# Tuning a minibinder against a Planctomycetota methyltransferase

An arginine on a loop of the target, a methyltransferase from Planctomycetota, brings a positive charge to a site rich in aromatic and aliphatic side chains. A helical minibinder of 67 residues is modelled against this site. Every structure and binding effect described here is inferred by computation, not observed in an experiment.

Target sequence: MPLIDIPINIRERRLPREVAEFLDEATARIESFIADRPVRITGFVPSDFEFVYGALEAVAEQDLATGDVFCEWGSGFGVVAMLASLLEFQAYGIEIEPGLVDGARLLAEDYDLPVDFVTGSFVPSGGETIVEEFYGNEDLWLSGHVDDAYQNLGMSPRDFDVIYAFPWPGEEDVISNLFDEFAAVGSLLLTFGQIEGVRVRRKVVRKQNR

Starting binder: SKEILKKLPPMLVPKYFDEVKEYLKDSDSENAKEVIALIDYIQETGDYIKEEIAVIFKLLFKYVEEQ

Computed backbone of the complex, before any changes:
């Protein structure tokens, strides 16, 4: 297995006021975006963001990353990428839905957070095979028909020291296989799950003759 | 115990939404009713965000705790 789990020590402490105020505003904007839906997120989602902030803080404090370049795969409203920016990562977000990218850019601008968002797929060119292996040519969640974001970024997955994703249930292996194929050796994958919390893994050298 | 909750995430994909609704269909639980309503909305519109999936999971968690 070329990915190894890295233990992190999340300290139980209050969020900085600036971060708490940012999360309150981000939550309000997401709720406004989905105002026509039969649910509210305020009682459920902010604690997830707080937990992710604690994990990012631990990664930074333990000096686990090989550098400070961060990307959120499927950034949505860009909340996690902006939390990384508040922790002084050089942050990027890749999101396929342009309406979500627009919302993320407005939020980042209002908080003077230098996060770059690009509309497109986070699946790199050549990664479509990995997506097809999981779905049998069904493009349920990771459509292979949208241009990837990397040309517009002028970057590739190998340029990031930390990649974060919140995979849809059942897509965890798709995310880890894309990371293993395309990311730099030594870089970190952070994934959030409702049961396991934040999992931190590092890509290591494969011990095979090549 | 909450062992069932460890199996919920794989069922929160569209091909299982009808099964989730059938499981909840006759419940008096407000948590179950909210899950059904959100799933119905997603199925009718094809439109959702990841935060809504997190809410579905957490409402199902609460429903299981009520049982």
């Amino acid at each position: 297995m070329p990915l190894i789990d890295i233990p992190i020590n999340i300290r139980e402490r209050r969020l900085p006021r600036e971060v708490a105020e940012f999360l309150d505003e981000a939550t309000a904007r997401i709720e406004s975006f989905i105002a026509d839906r039969p649910v509210r997120i305020t009682g459920f989602v902010p604690s997830d963001f707080e937990f992710v902030y604690g994990a990012l803080e631990a990664v930074a404090e333990q000096d686990l990353a090989t550098g400070d370049v961060f990307c959120e795969w499927g950034s949505g409203f860009g909340v996690v990428a902006m939390l990384a920016s508040l922790l002084e990562f050089q942050a990027y977000g890749i999101e396929i839905e342009p309406g979500l990218v627009d919302g993320a850019r407005l939020l980042a601008e209002d908080y003077d957070l230098p996060v770059d968002f690009v509309t497109g797929s986070f699946v790199p060119s050549g990664g479509e095979t990995i997506v097809e292996e999981f779905y049998g040519n069904e493009d349920l969640w990771l459509s292979g028909h949208v241009d990837d974001a990397y040309q517009n970024l002028g970057m590739s997955p190998r340029d990031f020291d930390v990649i974060y994703a919140f995979p849809w249930p059942g897509e965890e292996d798709v995310i880890s296989n894309l990371f293993d194929e395309f990311a730099a050796v030594g870089s970190l994958l952070l994934t959030f799950g409702q049961i396991e919390g934040v999992r931190v893994r590092r890509k290591v050298v494969r011990k095979q003759n090549r | 115990s909450k062992e069932i909750l460890k199996k919920l995430p794989p069922m929160l994909v569209p091909k299982y939404f009808d099964e989730v609704k059938e499981y909840l269909k006759d419940s008096d639980s407000e948590n179950a009713k909210e899950v059904i309503a959100l799933i119905d909305y997603i199925q009718e519109t094809g439109d959702y965000i990841k935060e809504e999936i997190a809410v579905i999971f957490k409402l199902l968690f609460k429903y299981v705790e009520e049982q």

Each round makes one replacement in the parent sequence, meaning the best design so far.

## Round 1: Y48→I

Binder Y48 sits in a loop against target W141 and W168. What happens with isoleucine there?

The result is a large predicted loss, and the binder has no reliable placement. Isoleucine's particular shape may fit poorly beside the tryptophans, though the contacts do not settle why.

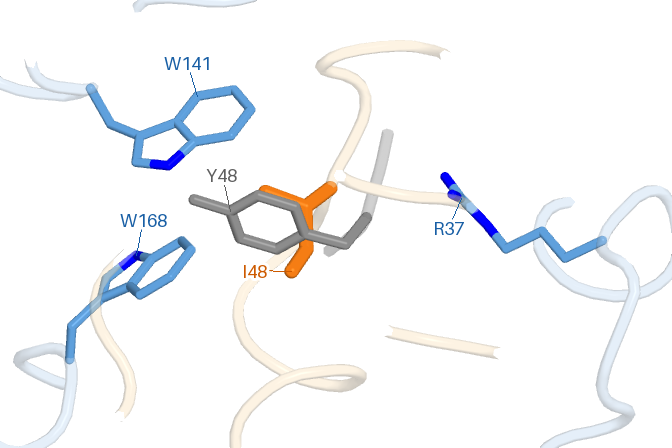
Y48→I near target R37, W141 and W168, with the old side chain gray, the new one orange and target residues blue. Here and below, any dashes link polar atoms that lie close in one sampled model; some don't hold up in repeat predictions, and the text doesn't count them.

## Round 2: P9→K

In the binder's first helix, P9 rests on target P169. How does lysine compare?

It outperforms proline in silico and joins the parent sequence. K9 forms salt bridges with target E172 and E196 and touches I195, suggesting that a longer side chain reaches surface that proline cannot. Elsewhere, binder E52 settles against target R37, while binder Y41 loses its hydrogen bond to that arginine, and binder P14 and Y48 leave target W141.

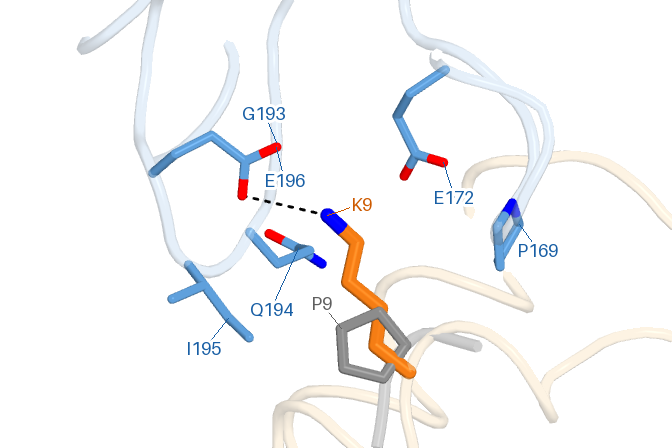
P9→K with target P169, E172, I195 and E196.

## Round 3: V13→K

Binder loop residue V13 now lies against target P169. What does lysine do here?

This variant is expected to be a much weaker binder, and its position on the target is uncertain. A charge is probably costly where a nonpolar side chain meets the proline ring.

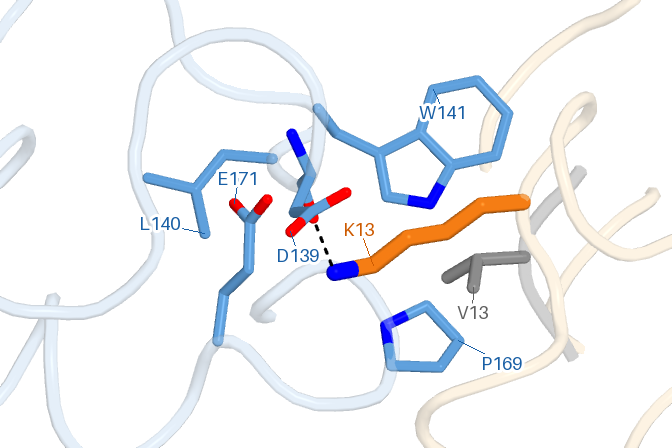
V13→K with target D139, W141, P169 and E171.

## Round 4: A37→L

A37, in the binder's third helix, only grazes target P38. How does the larger leucine fare?

It is predicted to be very harmful. No dependable complex emerges, perhaps because the space that holds a methyl group cannot take a branched chain.

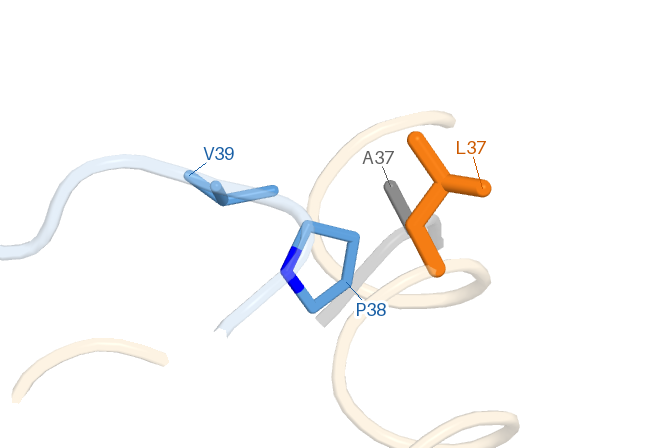
A37→L with target P38 and V39.

## Round 5: Y41→F

On the same helix, binder Y41 leans on target R37 and P38 and hydrogen-bonds to D36. What follows when phenylalanine removes its hydroxyl?

The variant underperforms badly in silico. The ring keeps its neighbours, but the bond to target D36 disappears, and binder K9 leaves target I195. A new backbone hydrogen bond links binder D47 and target R37, yet apparently cannot make up for the hydroxyl.

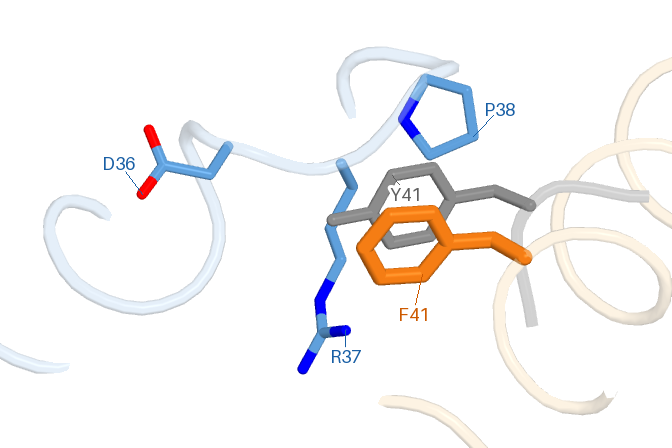
Y41→F with target D36, R37 and P38.

## Round 6: E51→D

E51, in the binder's fourth helix, contacts target I30 and V45. What is the effect of aspartate, with the same charge and one fewer carbon?

A large loss is predicted, with no well-defined binding mode. Glutamate's length may be needed to reach these nonpolar residues, and aspartate also tends to weaken helices.

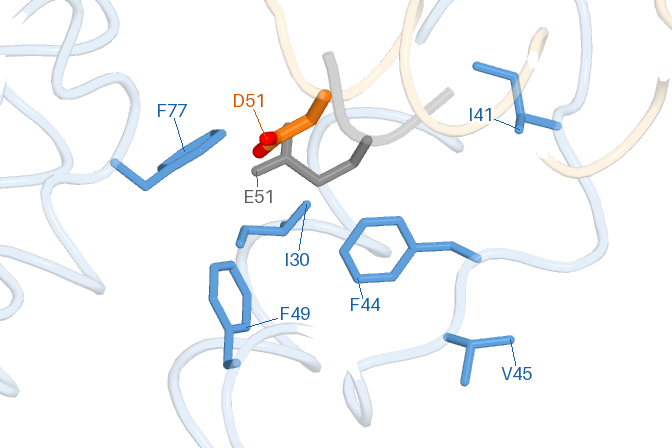
E51→D with target I30, F44, V45 and F49.

## Round 7: I49→M

Binder loop residue I49 nestles against target I34. How does flexible, unbranched methionine do?

It is predicted to be strongly deleterious, and the binder cannot be placed with confidence. Both residues are hydrophobic, so shape probably matters here.

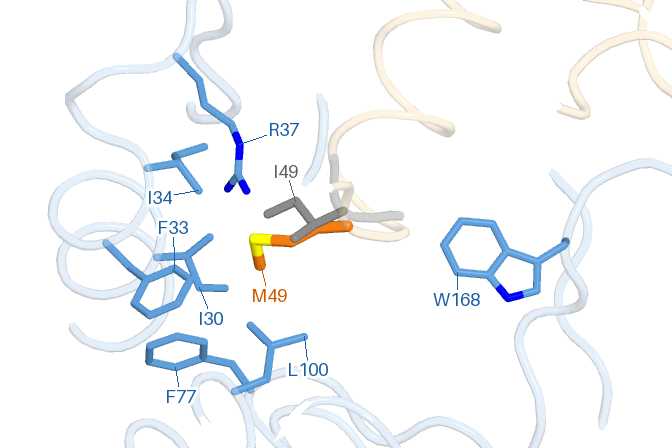
I49→M with target F33, I34, F77 and L100.

## Round 8: I49→T

Threonine branches close to the backbone, as isoleucine does. What if it takes the place of binder I49 beside target I34?

The predicted loss is again large, and the arrangement of the complex is unresolved. Threonine is smaller and polar, so together with methionine it suggests that this position needs both branching and nonpolar bulk.

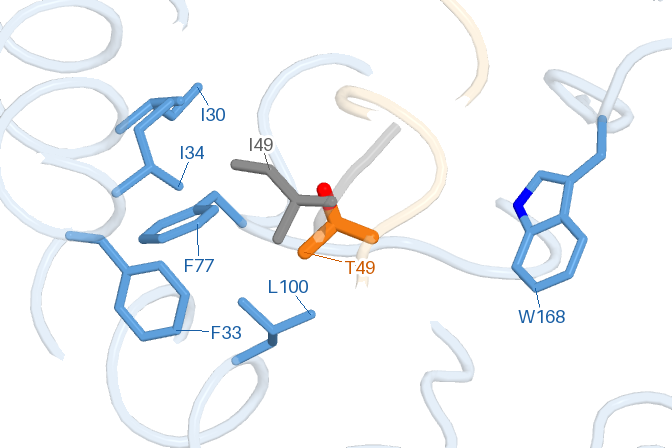
I49→T with target I30, I34, F77 and L100.

## Round 9: Y48→V

In the parent sequence, which carries K9, binder Y48 touches target W168 alone. What does valine make of this position?

It brings a predicted gain and is carried forward. V48 keeps the tryptophan contact, although the binder gives up K9's contact with target I195, D47's salt bridge with target R37 and A54's backbone hydrogen bond to target Q194.

Those changes do not explain the gain. Compact valine may fit where isoleucine's extra carbon does not, but the two are tested in different parent sequences, which clouds the comparison.

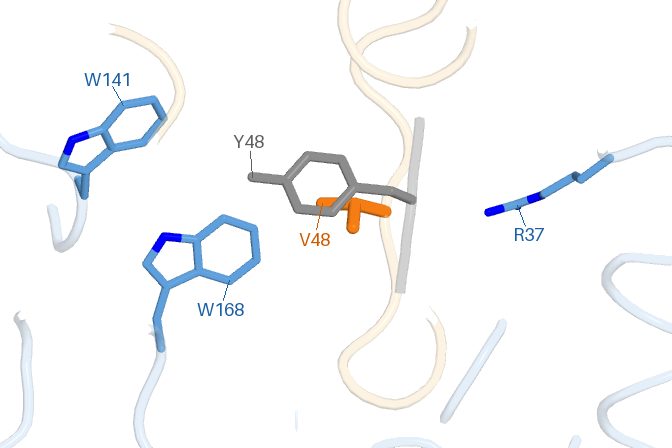
Y48→V with target R37, W141 and W168.

## Round 10: E52→S

From the fourth helix, binder E52 forms a salt bridge with target R37 and contacts V39. What comes of a small, uncharged serine?

A far weaker binder is expected, with no trustworthy model of the complex. Serine probably lacks both the charge and the reach to engage the arginine.

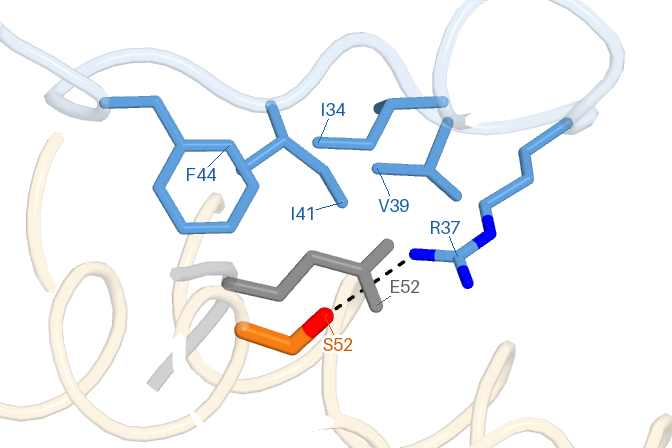
E52→S with target I34, R37 and V39.

## Round 11: V13→L

Binder V13 now only brushes target W168 and P169. Does leucine change anything?

The replacement is predicted to be neutral, so valine stays. L13 lightly touches target P169 and G170, and binder L5 picks up target I195. This loosely fitted position seems to accept either nonpolar residue.

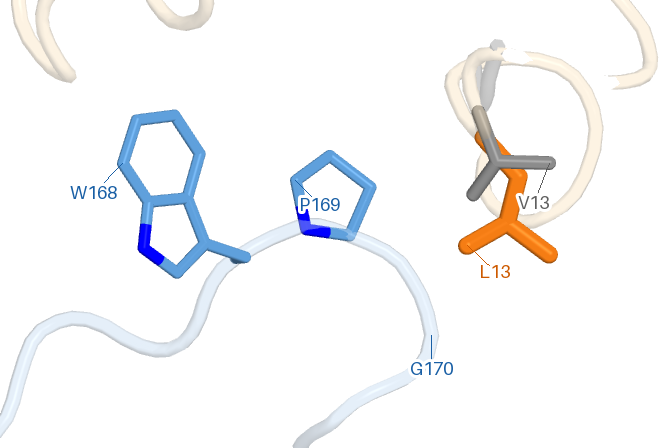
V13→L with target W168, P169 and G170.

## Round 12: E52→Y

Aromatic rings can stack against arginine. How does tyrosine perform in place of binder E52, the partner of target R37 and V39?

It underperforms by a wide margin in silico, and no convincing bound arrangement appears. The salt bridge is no longer possible, and the ring may also crowd the target loop.

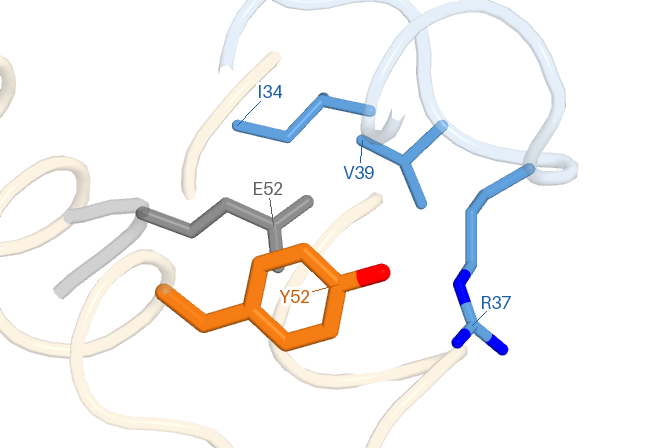
E52→Y with target I34, R37 and V39.

## Round 13: E52→L

Leucine is closer to glutamate in size. What happens when it replaces binder E52 beside target R37 and V39?

This too is predicted to be very harmful. L52 merely skims target I34, while binder Y41 and V55 lose target P38 and V39, respectively. Binder V13, K15 and I49 gain contacts with target W141, D139 and F77, in that order. All three replacements at position 52 remove the negative charge, which points to the salt bridge as the likely anchor.

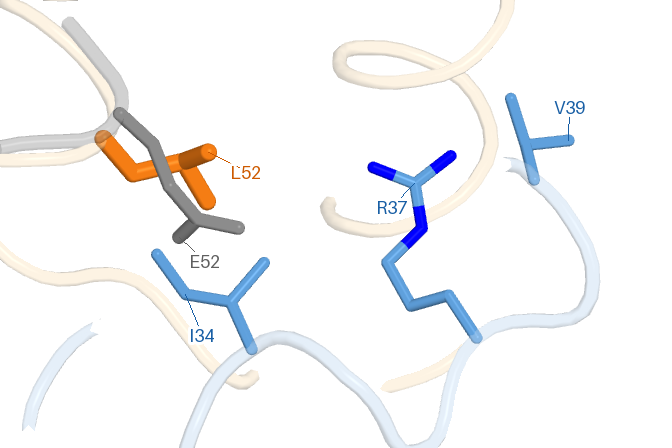
E52→L with target I34, R37 and V39.

## Round 14: K58→L

Farther along the fourth helix, binder K58 lies against target F44, hydrogen-bonds to its backbone and forms a salt bridge with target D48. How does leucine compare?

It gives a large predicted loss. L58 makes no consistent target contact, binder E52 and V55 lose target V39, and binder L59 loses target F44. Binder E34 does reach target V39, and binder Y41 hydrogen-bonds to target D36 and R37. Lysine's long chain and charged tip probably hold this part of the helix in place.

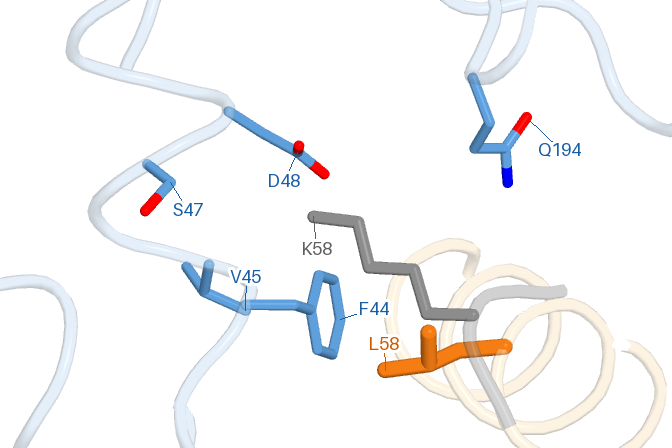
K58→L with target F44, D48 and Q194.

## Round 15: K9→Y

Binder K9 forms salt bridges with target E172 and E196. What does exchanging its charge for a tyrosine ring do?

The replacement is predicted to be beneficial and enters the parent sequence. Y9 rests against target P169 and Q194, while binder K58 trades its hydrogen bond with the target F44 backbone for one with Q194. Reaching and covering this patch appears to matter more than pairing charges.

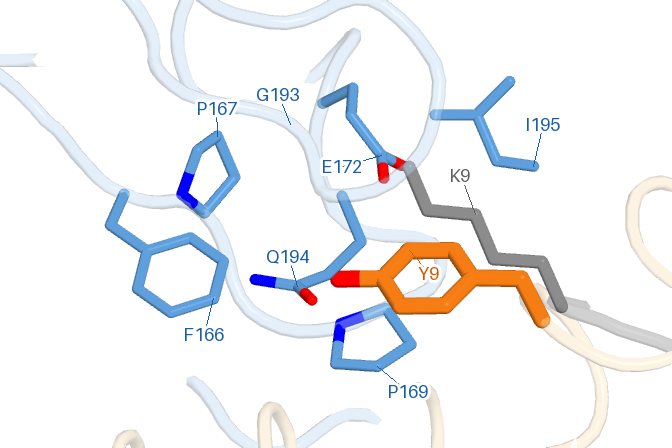
K9→Y with target P169, E172, Q194 and I195.

## The resulting design

The best design overall differs from the start by P9→Y and Y48→V, and is expected to be a much stronger binder. Its interface is predicted with confidence.

Final binder: SKEILKKLYPMLVPKYFDEVKEYLKDSDSENAKEVIALIDYIQETGDVIKEEIAVIFKLLFKYVEEQ

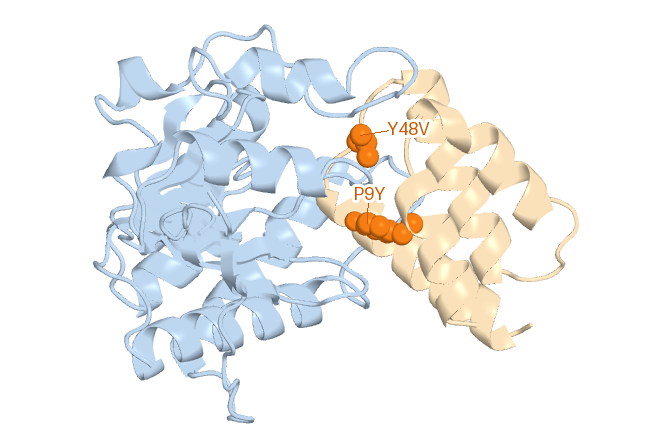
The whole final complex, with the target pale blue, the binder pale orange and the side chains from P9→Y and Y48→V as orange spheres.

## What this target wants from a binder

The predictions favor a helix that covers nonpolar surface and pairs with the charges beside it. Binder E52 needs its negative charge for target R37, and binder K58 suits target F44 and D48 with its long chain and positive tip. At binder position 51, glutamate is preferred to the shorter aspartate. Binder K50, I53, A54, V55, F57 and L59 complete this face in the model, though none is tested by replacement.

Around that helix, the predictions favor tyrosine at binder position 9, against target P169 and Q194, and compact valine at 48, against the target tryptophans. They also favor branched, nonpolar isoleucine at 49, small alanine at 37, a hydroxyl-bearing ring at 41, and valine or leucine at 13.

They argue against removing the binder's charge at 52 or 58, placing lysine at 13, or adding bulk at 37. Chemical resemblance is no guarantee either: Y41→F, I49→M and E51→D look conservative, yet each brings a large predicted loss, as does isoleucine at 48 despite its likeness to valine.